The target is quinol monooxygenase from Actinomycetes.

Target sequence: MATIVSATWIAIEGHEGTVAESLQSLVEATHAEPGNLVYEVYVDDAEPRVFRIFEKYVDDDAFQAHIDSPHFSEYGTLGAIPHLEGRERRTFRAL

Starting binder sequence: SKFSPGEMAEIRAVARELVEKFRELARKYSERNARERAFAQARLAIFKEHGLTLKAQIKALSVVKKLARQMKGPIREALLDFFAP

Structure prediction before any mutation:
């Protein structure tokens, strides 16, 4: 069963560029994962500090592989997350 | 990346130090954003103190994730939450 994730990352004011740069690298690397079906990042037109991330994986093991990947550690945990004032995530299943 | 046995011993020691610091901070901070800020600051300080290269930092985080999955209770959930998107 596919694992569907929606995440919202809110950059610290003035850190939007650093977060965006890290997320662009994360998008590129995540698309190379064999179990990733979708990985898209959107910037809110009215709130440039707000990034919305839509993710879909073939199953929970594929999502765990994303979390455990060197690129998530580099661009997510080390690159972007220290520049966030907050973040939230929700998981979904297909209707 | 391959690491020598000495490098891996240091990486594992740093990962254990991080986990112990995260346990302390998780008891101190119940609010999620404050806890994540404290985790990120502690990680930065510990990695700087030990002078880890980027590759060693990534490997240390992999070890922390493995240790966290073996833990129980609220600290396990706090650590796994920190390392997820």
């Amino acid at each position: 069963m596919a694992t569907i994730v929606s995440a919202t990352w809110i950059a610290i004011e003035g850190h939007e560029g650093t977060v965006a740069e890290s997320l662009q690298s994360l998008v590129e690397a995540t698309h190379a994962e064999p179990g990733n079906l979708v990985y898209e990042v959107y910037v809110d037109d009215a709130e440039p500090r707000v990034f919305r991330i839509f993710e879909k994986y073939v199953d929970d093991d594929a999502f765990q592989a994303h979390i455990d990947s060197p690129h998530f550690s580099e661009y997510g945990t080390l690159g972007a997350i220290p520049h966030l004032e907050g973040r939230e995530r929700r998981t979904f299943r297909a209707l | 990346s391959k690491f020598s046995p000495g490098e891996m011993a240091e990486i594992r020691a740093v990962a254990r130090e991080l986990v112990e610091k995260f346990r302390e901070l998780a008891r101190k901070y119940s609010e999620r954003n404050a806890r994540e800020r404290a985790f990120a600051q502690a990680r930065l300080a510990i990695f700087k103190e030990h002078g880890l290269t980027l590759k060693a930092q990534i490997k240390a985080l992999s070890v922390v994730k493995k240790l966290a999955r073996q833990m129980k209770g609220p600290i396990r959930e706090a650590l796994l939450d920190f390392f997820a998107p």

Every structure and binding outcome described here comes from computational prediction, not from measurement.

What does R32H/E36W do to the starting binder? In its second helix, Arg32 hydrogen-bonds to the backbone of target Arg87 and lies near the like charges of Arg87 and Arg89, while binder Glu36 forms a salt bridge with Arg87. Predicted binding is much weaker, so the start remains the running best. The variant has no reliable placement on the target, leaving no new contacts to interpret, and neither replacement can be blamed alone.

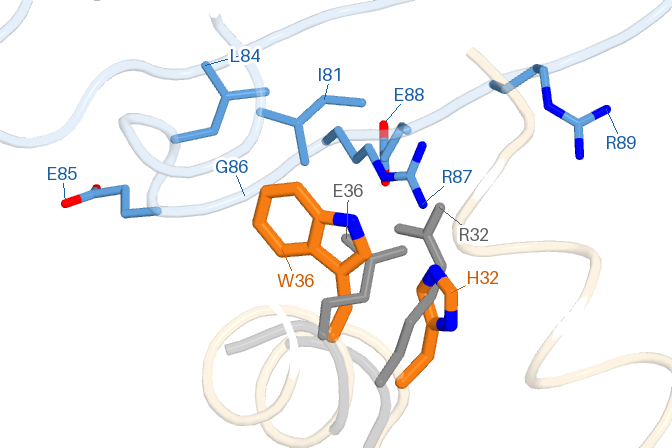
R32H/E36W near target Glu85, Gly86, Arg87 and Arg89, with old side chains in gray, new ones in orange and target residues in blue. Only one of the repeated predictions is pictured each time, with dashes for its possible hydrogen bonds; the text counts only contacts that most of the models share.

How does F47A/F83L fare? Binder Phe47, in helix 2, rests on target Leu78, and binder Phe83, in helix 4, on target Thr77. The variant comes out ahead in the prediction and becomes the running best. Ala47 makes no lasting contact and Leu83 only grazes target Ile67, Phe72 and Thr77, but the binder's Asp81 and Ala84 gain backbone hydrogen bonds to target Arg87 and Arg89, respectively. Less bulk may let the binder's tail settle against that strand, though this variant cannot separate the replacements.

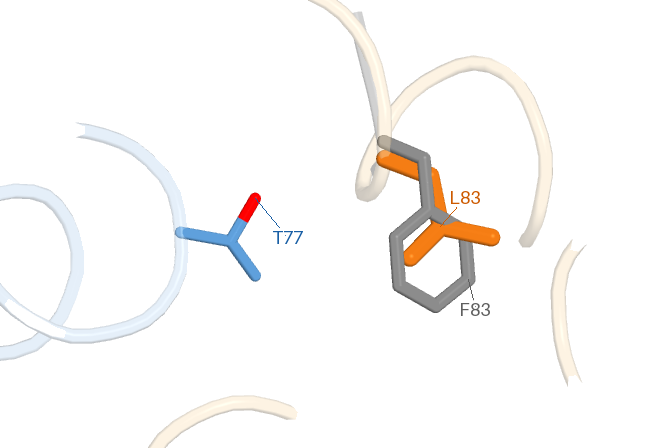
F83L beside target Thr77.

What happens with R43M? Arg43, in the binder's second helix, lies against target Leu78. The variant is expected to be a stronger binder, and R43M joins F47A/F83L in the running best. Met43 covers both Thr77 and Leu78 on the target, and binder Phe82 now reaches target Ile81. This largely nonpolar patch probably prefers an uncharged neighbor to an arginine.

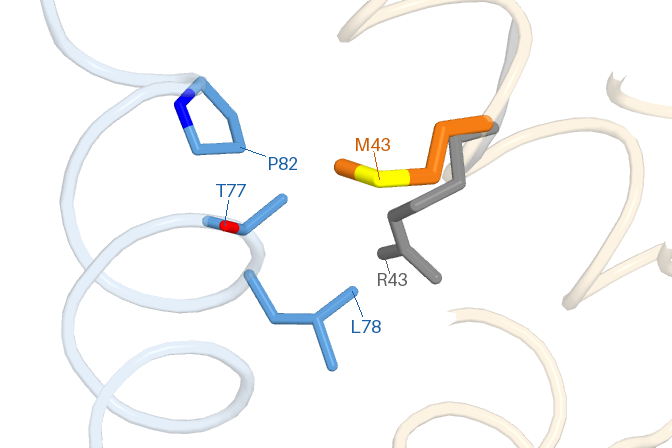
R43M with target Thr77, Leu78 and Pro82.

Does L61M make a difference? Leu61, in the binder's third helix, sits on target Thr77 and Leu78. Predicted binding is about the same, and leucine stays. Met61 keeps those contacts and adds target Ser73, suggesting that either hydrophobic side chain can fill the space.

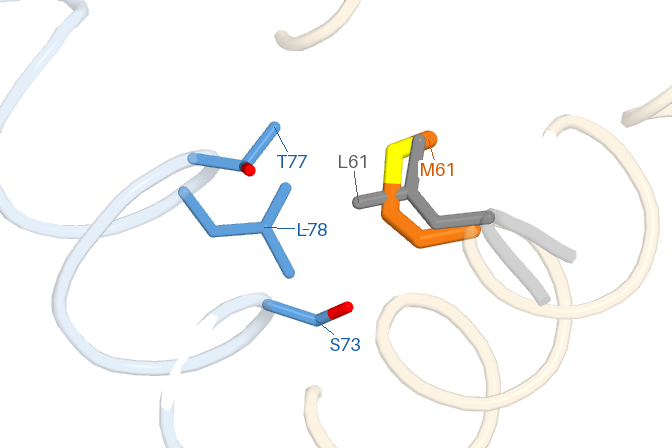
L61M with target Ser73, Thr77 and Leu78.

What about R32E/Q57M? Binder Arg32 bonds to the backbone of target Arg87, and Gln57, in binder helix 3, only brushes target Leu78. The variant finishes level with the running best in the prediction and is set aside. Glu32 finds no steady partner, while Met57 packs against Leu78. The changes may offset each other, or both may matter little.

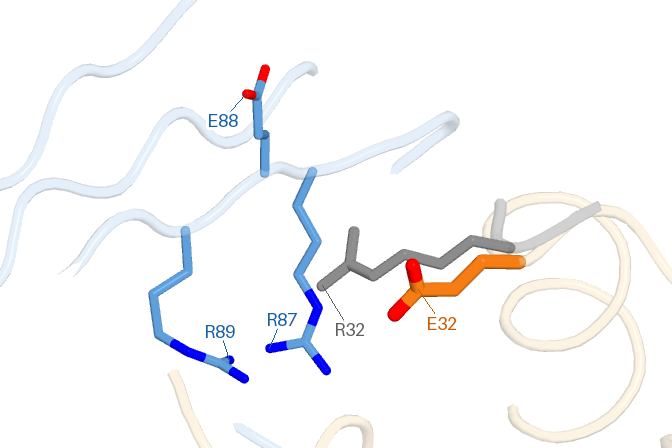
R32E near target Arg87, Glu88 and Arg89.

How does L61V compare? It shortens the binder leucine that lies on target Thr77 and Leu78. Affinity is expected to change little, so the running best stands. Valine still touches both residues, along with target Ser73, so the site appears to accept nonpolar side chains of different sizes.

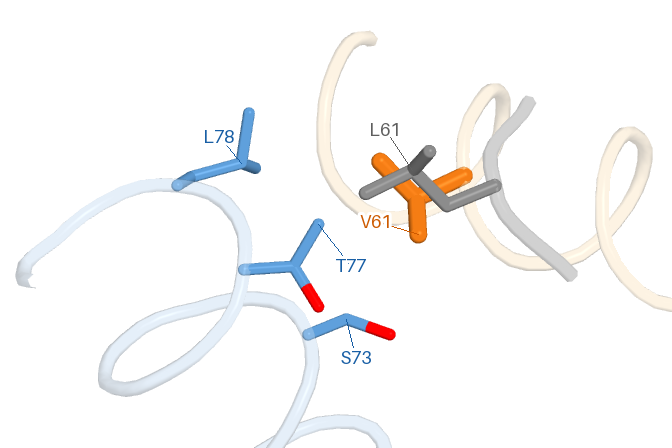
L61V against target Ser73, Thr77 and Leu78.

What follows from E36D/Q57L? Binder Glu36 pairs with target Arg87, and binder Gln57 skims target Leu78. The prediction shows no real difference, and neither replacement is kept. Asp36 preserves the salt bridge despite its shorter reach, and Leu57 leans on Leu78. Extra packing from position 57 seems to add little.

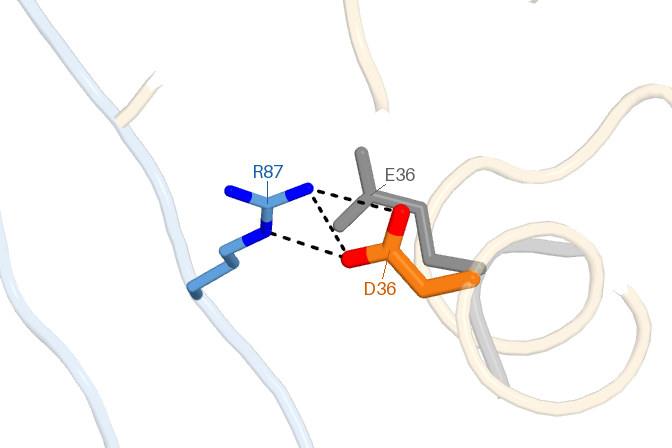
E36D beside target Arg87.

What if L83F restores the original phenylalanine? Binder Leu83 makes only glancing contact with target Ile67, Phe72 and Thr77. Predicted binding holds steady, and Leu83 is retained. Phe83 rests on Thr77 again. Since this reversal costs so little, F47A probably supplied most of the earlier gain from F47A/F83L.

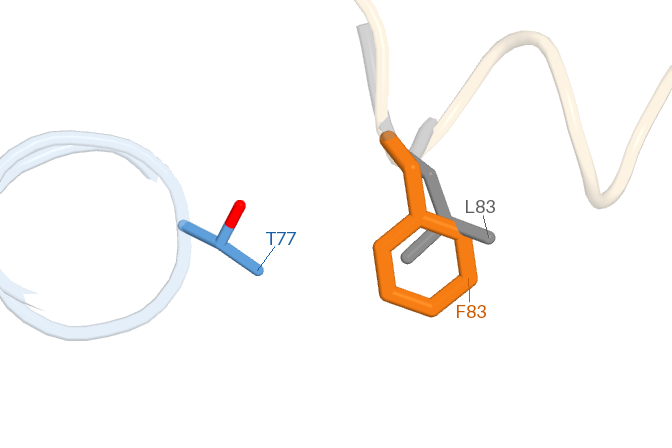
L83F next to target Thr77.

Where does M43Y leave the binder? Its Met43 covers target Thr77 and Leu78. The variant is expected to bind about as well as the running best and is not adopted. Tyr43 keeps that packing, reaches target Pro82 and hydrogen-bonds to the backbone of Thr77, but binder Phe82 loses touch with target Ile81 and the tail gives up some backbone bonds. The gains and losses may cancel.

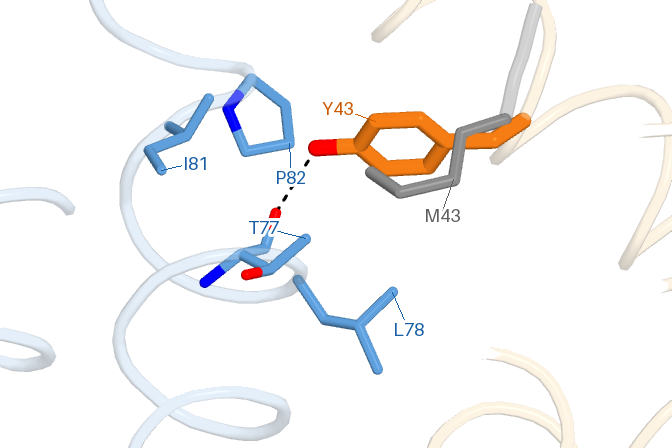
M43Y among target Thr77, Leu78, Ile81 and Pro82.

What is the effect of E36W/Q57I? The binder gives up Glu36, which pairs with target Arg87, and Gln57, which grazes target Leu78. Predicted affinity is essentially unchanged, as is the running best. Trp36 spreads over target Ile81 and the stretch from Leu84 to Arg87, and Ile57 meets Leu78, while binder Asn33 and Arg37 lose their hydrogen bonds to the target backbone. Packing may be standing in for polar contacts, and tryptophan at 36 is evidently tolerable in this setting.

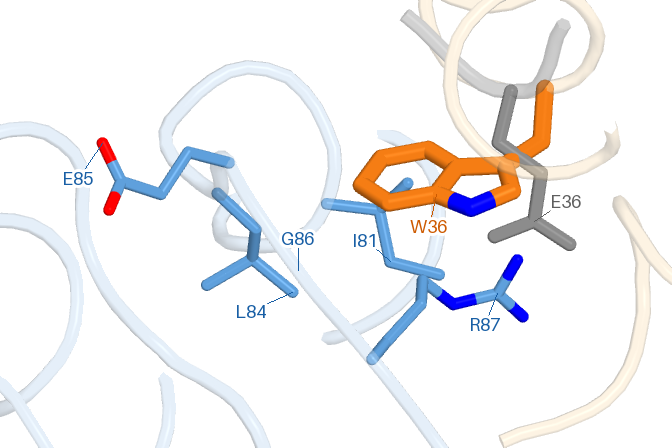
E36W with target Ile81, Leu84, Glu85, Gly86 and Arg87.

How does the binder respond to R37M/P85L? Its Arg37, in helix 2, hydrogen-bonds to the backbone of target Glu85. Its terminal Pro85 nestles among target Glu55, Phe63, Ile67 and Phe72 and makes a backbone bond to Arg89. The pair is expected to reduce affinity and is dropped. Met37 touches target Ile12 and Glu85, while Leu85 shifts to target Trp9, Phe72, Gly76 and Ile81 and loses the bond to Arg89. Leaving the proline's pocket is a plausible cause, though R37M may contribute.

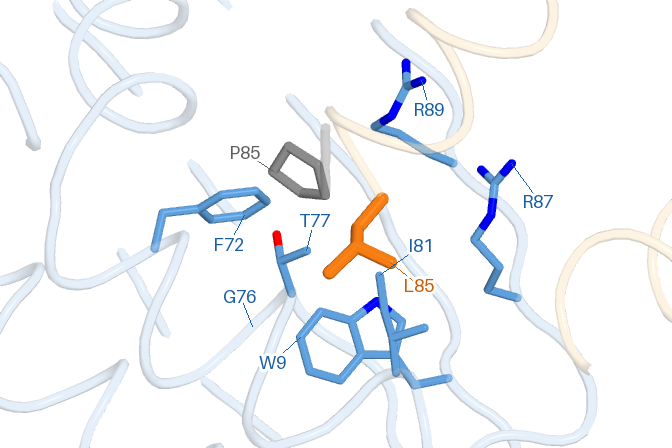
P85L near target Trp9, Phe72, Gly76, Ile81 and Arg89.

What does R32E do alone? Binder Arg32 bonds to the backbone of target Arg87, close to the positive charges of Arg87 and Arg89. The variant is neither ahead nor behind in the prediction, so arginine remains. Glu32 forms no stable contact, even with opposite charges nearby. Relief of repulsion may balance the lost hydrogen bond, or the position may simply contribute little.

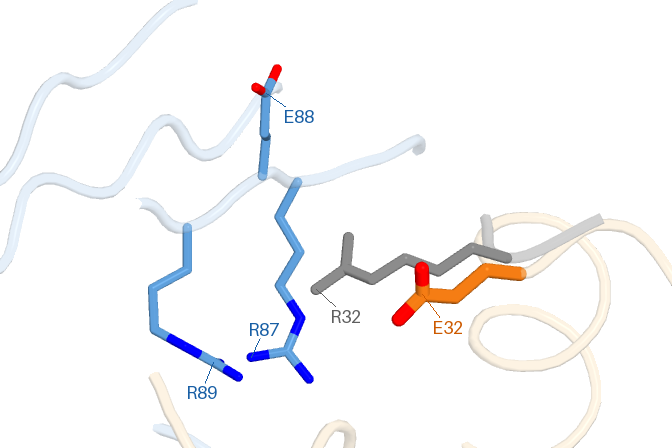
R32E alongside target Arg87, Glu88 and Arg89.

And L61K? This puts a lysine where binder Leu61 packs against target Thr77 and Leu78. The variant is expected to be a far weaker binder and is discarded. Lys61 hydrogen-bonds to target Ser73 and Thr77 but no longer covers Leu78, and binder Lys65 loses its bond to the backbone of target Ile67. As methionine and valine are both tolerated, the likely problem is a charge in a sheltered nonpolar site, a cost the new hydrogen bonds do not repay.

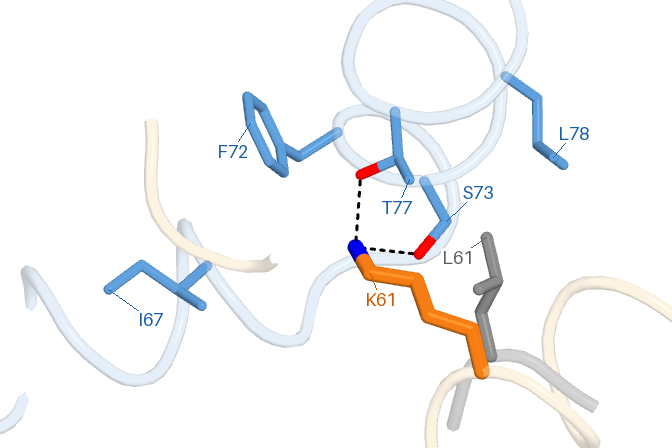
L61K with target Ser73, Thr77 and Leu78.

What comes of M43P/D81F? Binder Met43 lies on target Thr77 and Leu78. Asp81, in binder helix 4, makes backbone bonds to target Arg87 and Arg89 and a salt bridge with Arg89. Predicted binding stays comparable, and the pair is not carried forward. Pro43 scarcely reaches Leu78, while Phe81 packs on Arg89 and keeps the backbone bond to it. The salt bridge therefore looks dispensable, and the benefit of R43M may owe more to removing arginine than to adding methionine.

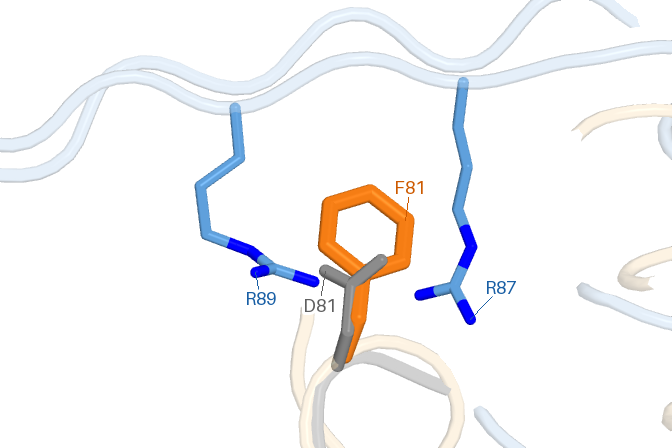
D81F beside target Arg87 and Arg89.

How does I58K/P85I turn out? Ile58, in binder helix 3, rests on target Pro70, Ser73 and Glu74, and binder Pro85 occupies the pocket lined by target Phe63, Ile67 and Phe72. The variant falls far behind in the prediction, and the running best is kept. Lys58 gains a salt bridge with Glu74 but leaves Ser73. Ile85 moves toward target Trp9 and Ile81, much as leucine does, and loses the backbone bond to target Arg89. The displaced tail, the new charge or both could be responsible.

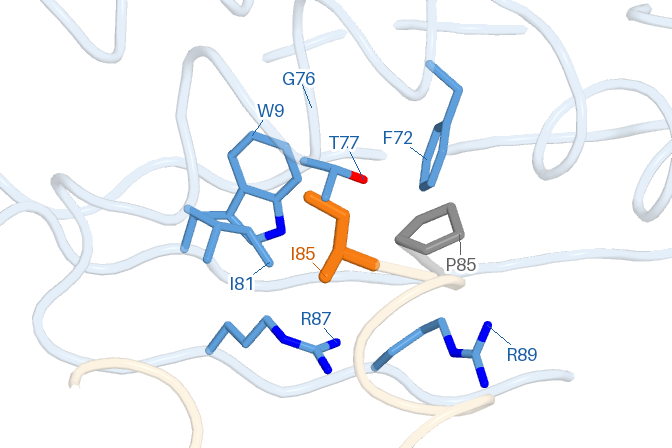
P85I near target Trp9, Phe72, Ile81, Arg87 and Arg89.

Does N33S change anything? Asn33, in binder helix 2, touches target Gly86 and hydrogen-bonds to the backbone of Arg87. Expected affinity is much the same, and asparagine is left in place. The shorter serine only brushes target Glu85 and Gly86, which suggests that the asparagine's bond is not essential.

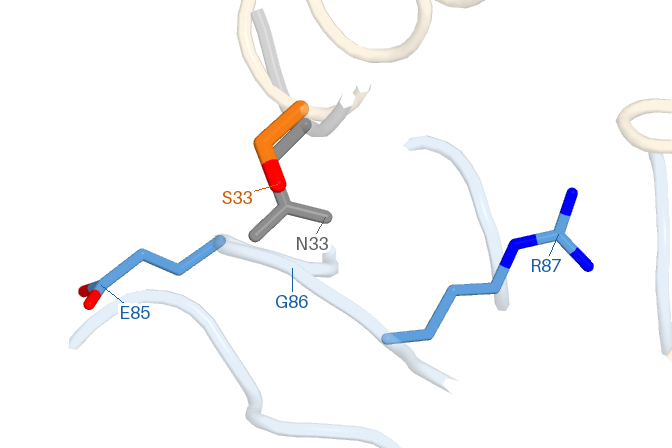
N33S near target Glu85, Gly86 and Arg87.

What does E36D/R37I bring? Binder Glu36 forms a salt bridge with target Arg87, and binder Arg37 bonds to the backbone of target Glu85. The prediction rates the variant on a par with the running best, so it is not taken up. Asp36 keeps the bridge, and Ile37 trades the hydrogen bond for packing on Glu85. Arg37 thus seems replaceable, which points toward P85L as the likelier cause of the setback with R37M/P85L.

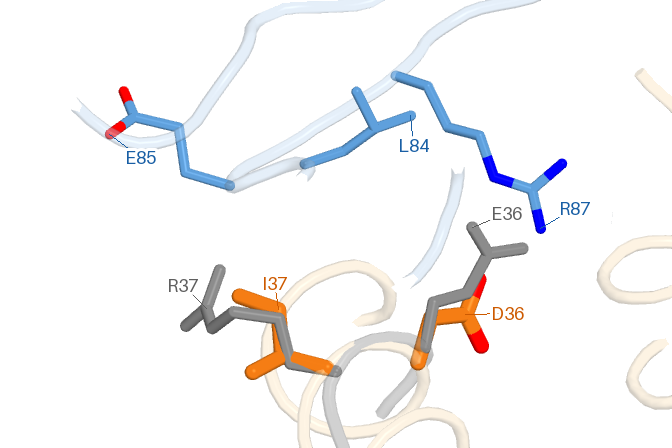
E36D/R37I with target Leu84, Glu85 and Arg87.

Which design is the best overall? It is the starting binder with R43M/F47A/F83L, which is expected to bind much more strongly than the start and has a confidently predicted interface.

Final binder sequence: SKFSPGEMAEIRAVARELVEKFRELARKYSERNARERAFAQAMLAIAKEHGLTLKAQIKALSVVKKLARQMKGPIREALLDFLAP

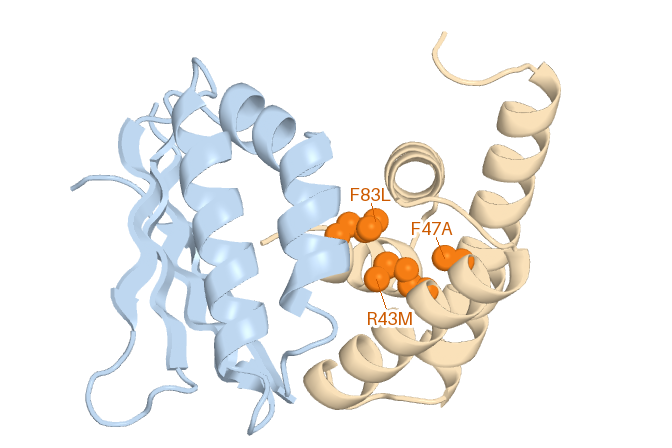
The whole final complex, with the target in pale blue, the binder in pale orange and the side chains that differ from the start as orange spheres.

What does this target want from a binder? The predictions favor uncharged cover over the target's helical patch around Thr77 and Leu78. Binder position 61 needs a hydrophobic side chain, with leucine, methionine and valine all serving, and lysine should be avoided there. Position 43 does better with methionine than arginine and also accepts tyrosine, while position 47 appears to prefer alanine to phenylalanine.

The predictions also favor a binder tail whose backbone, from Asp81 to Pro85, hydrogen-bonds to target Arg87 and Arg89, with proline in the pocket by target Phe63, Ile67 and Phe72. Keeping binder Pro85 and Ile58 is prudent, although neither was replaced alone. Binder Lys65 and Arg69 supply polar contacts around target Ile67, Asp68 and Ser73, but their importance is untested. Binder positions 32, 33, 36, 37, 57, 81 and 83 tolerate a range of side chains, with R32H/E36W a combination to avoid, and extra contacts at these positions bring no clear predicted gain.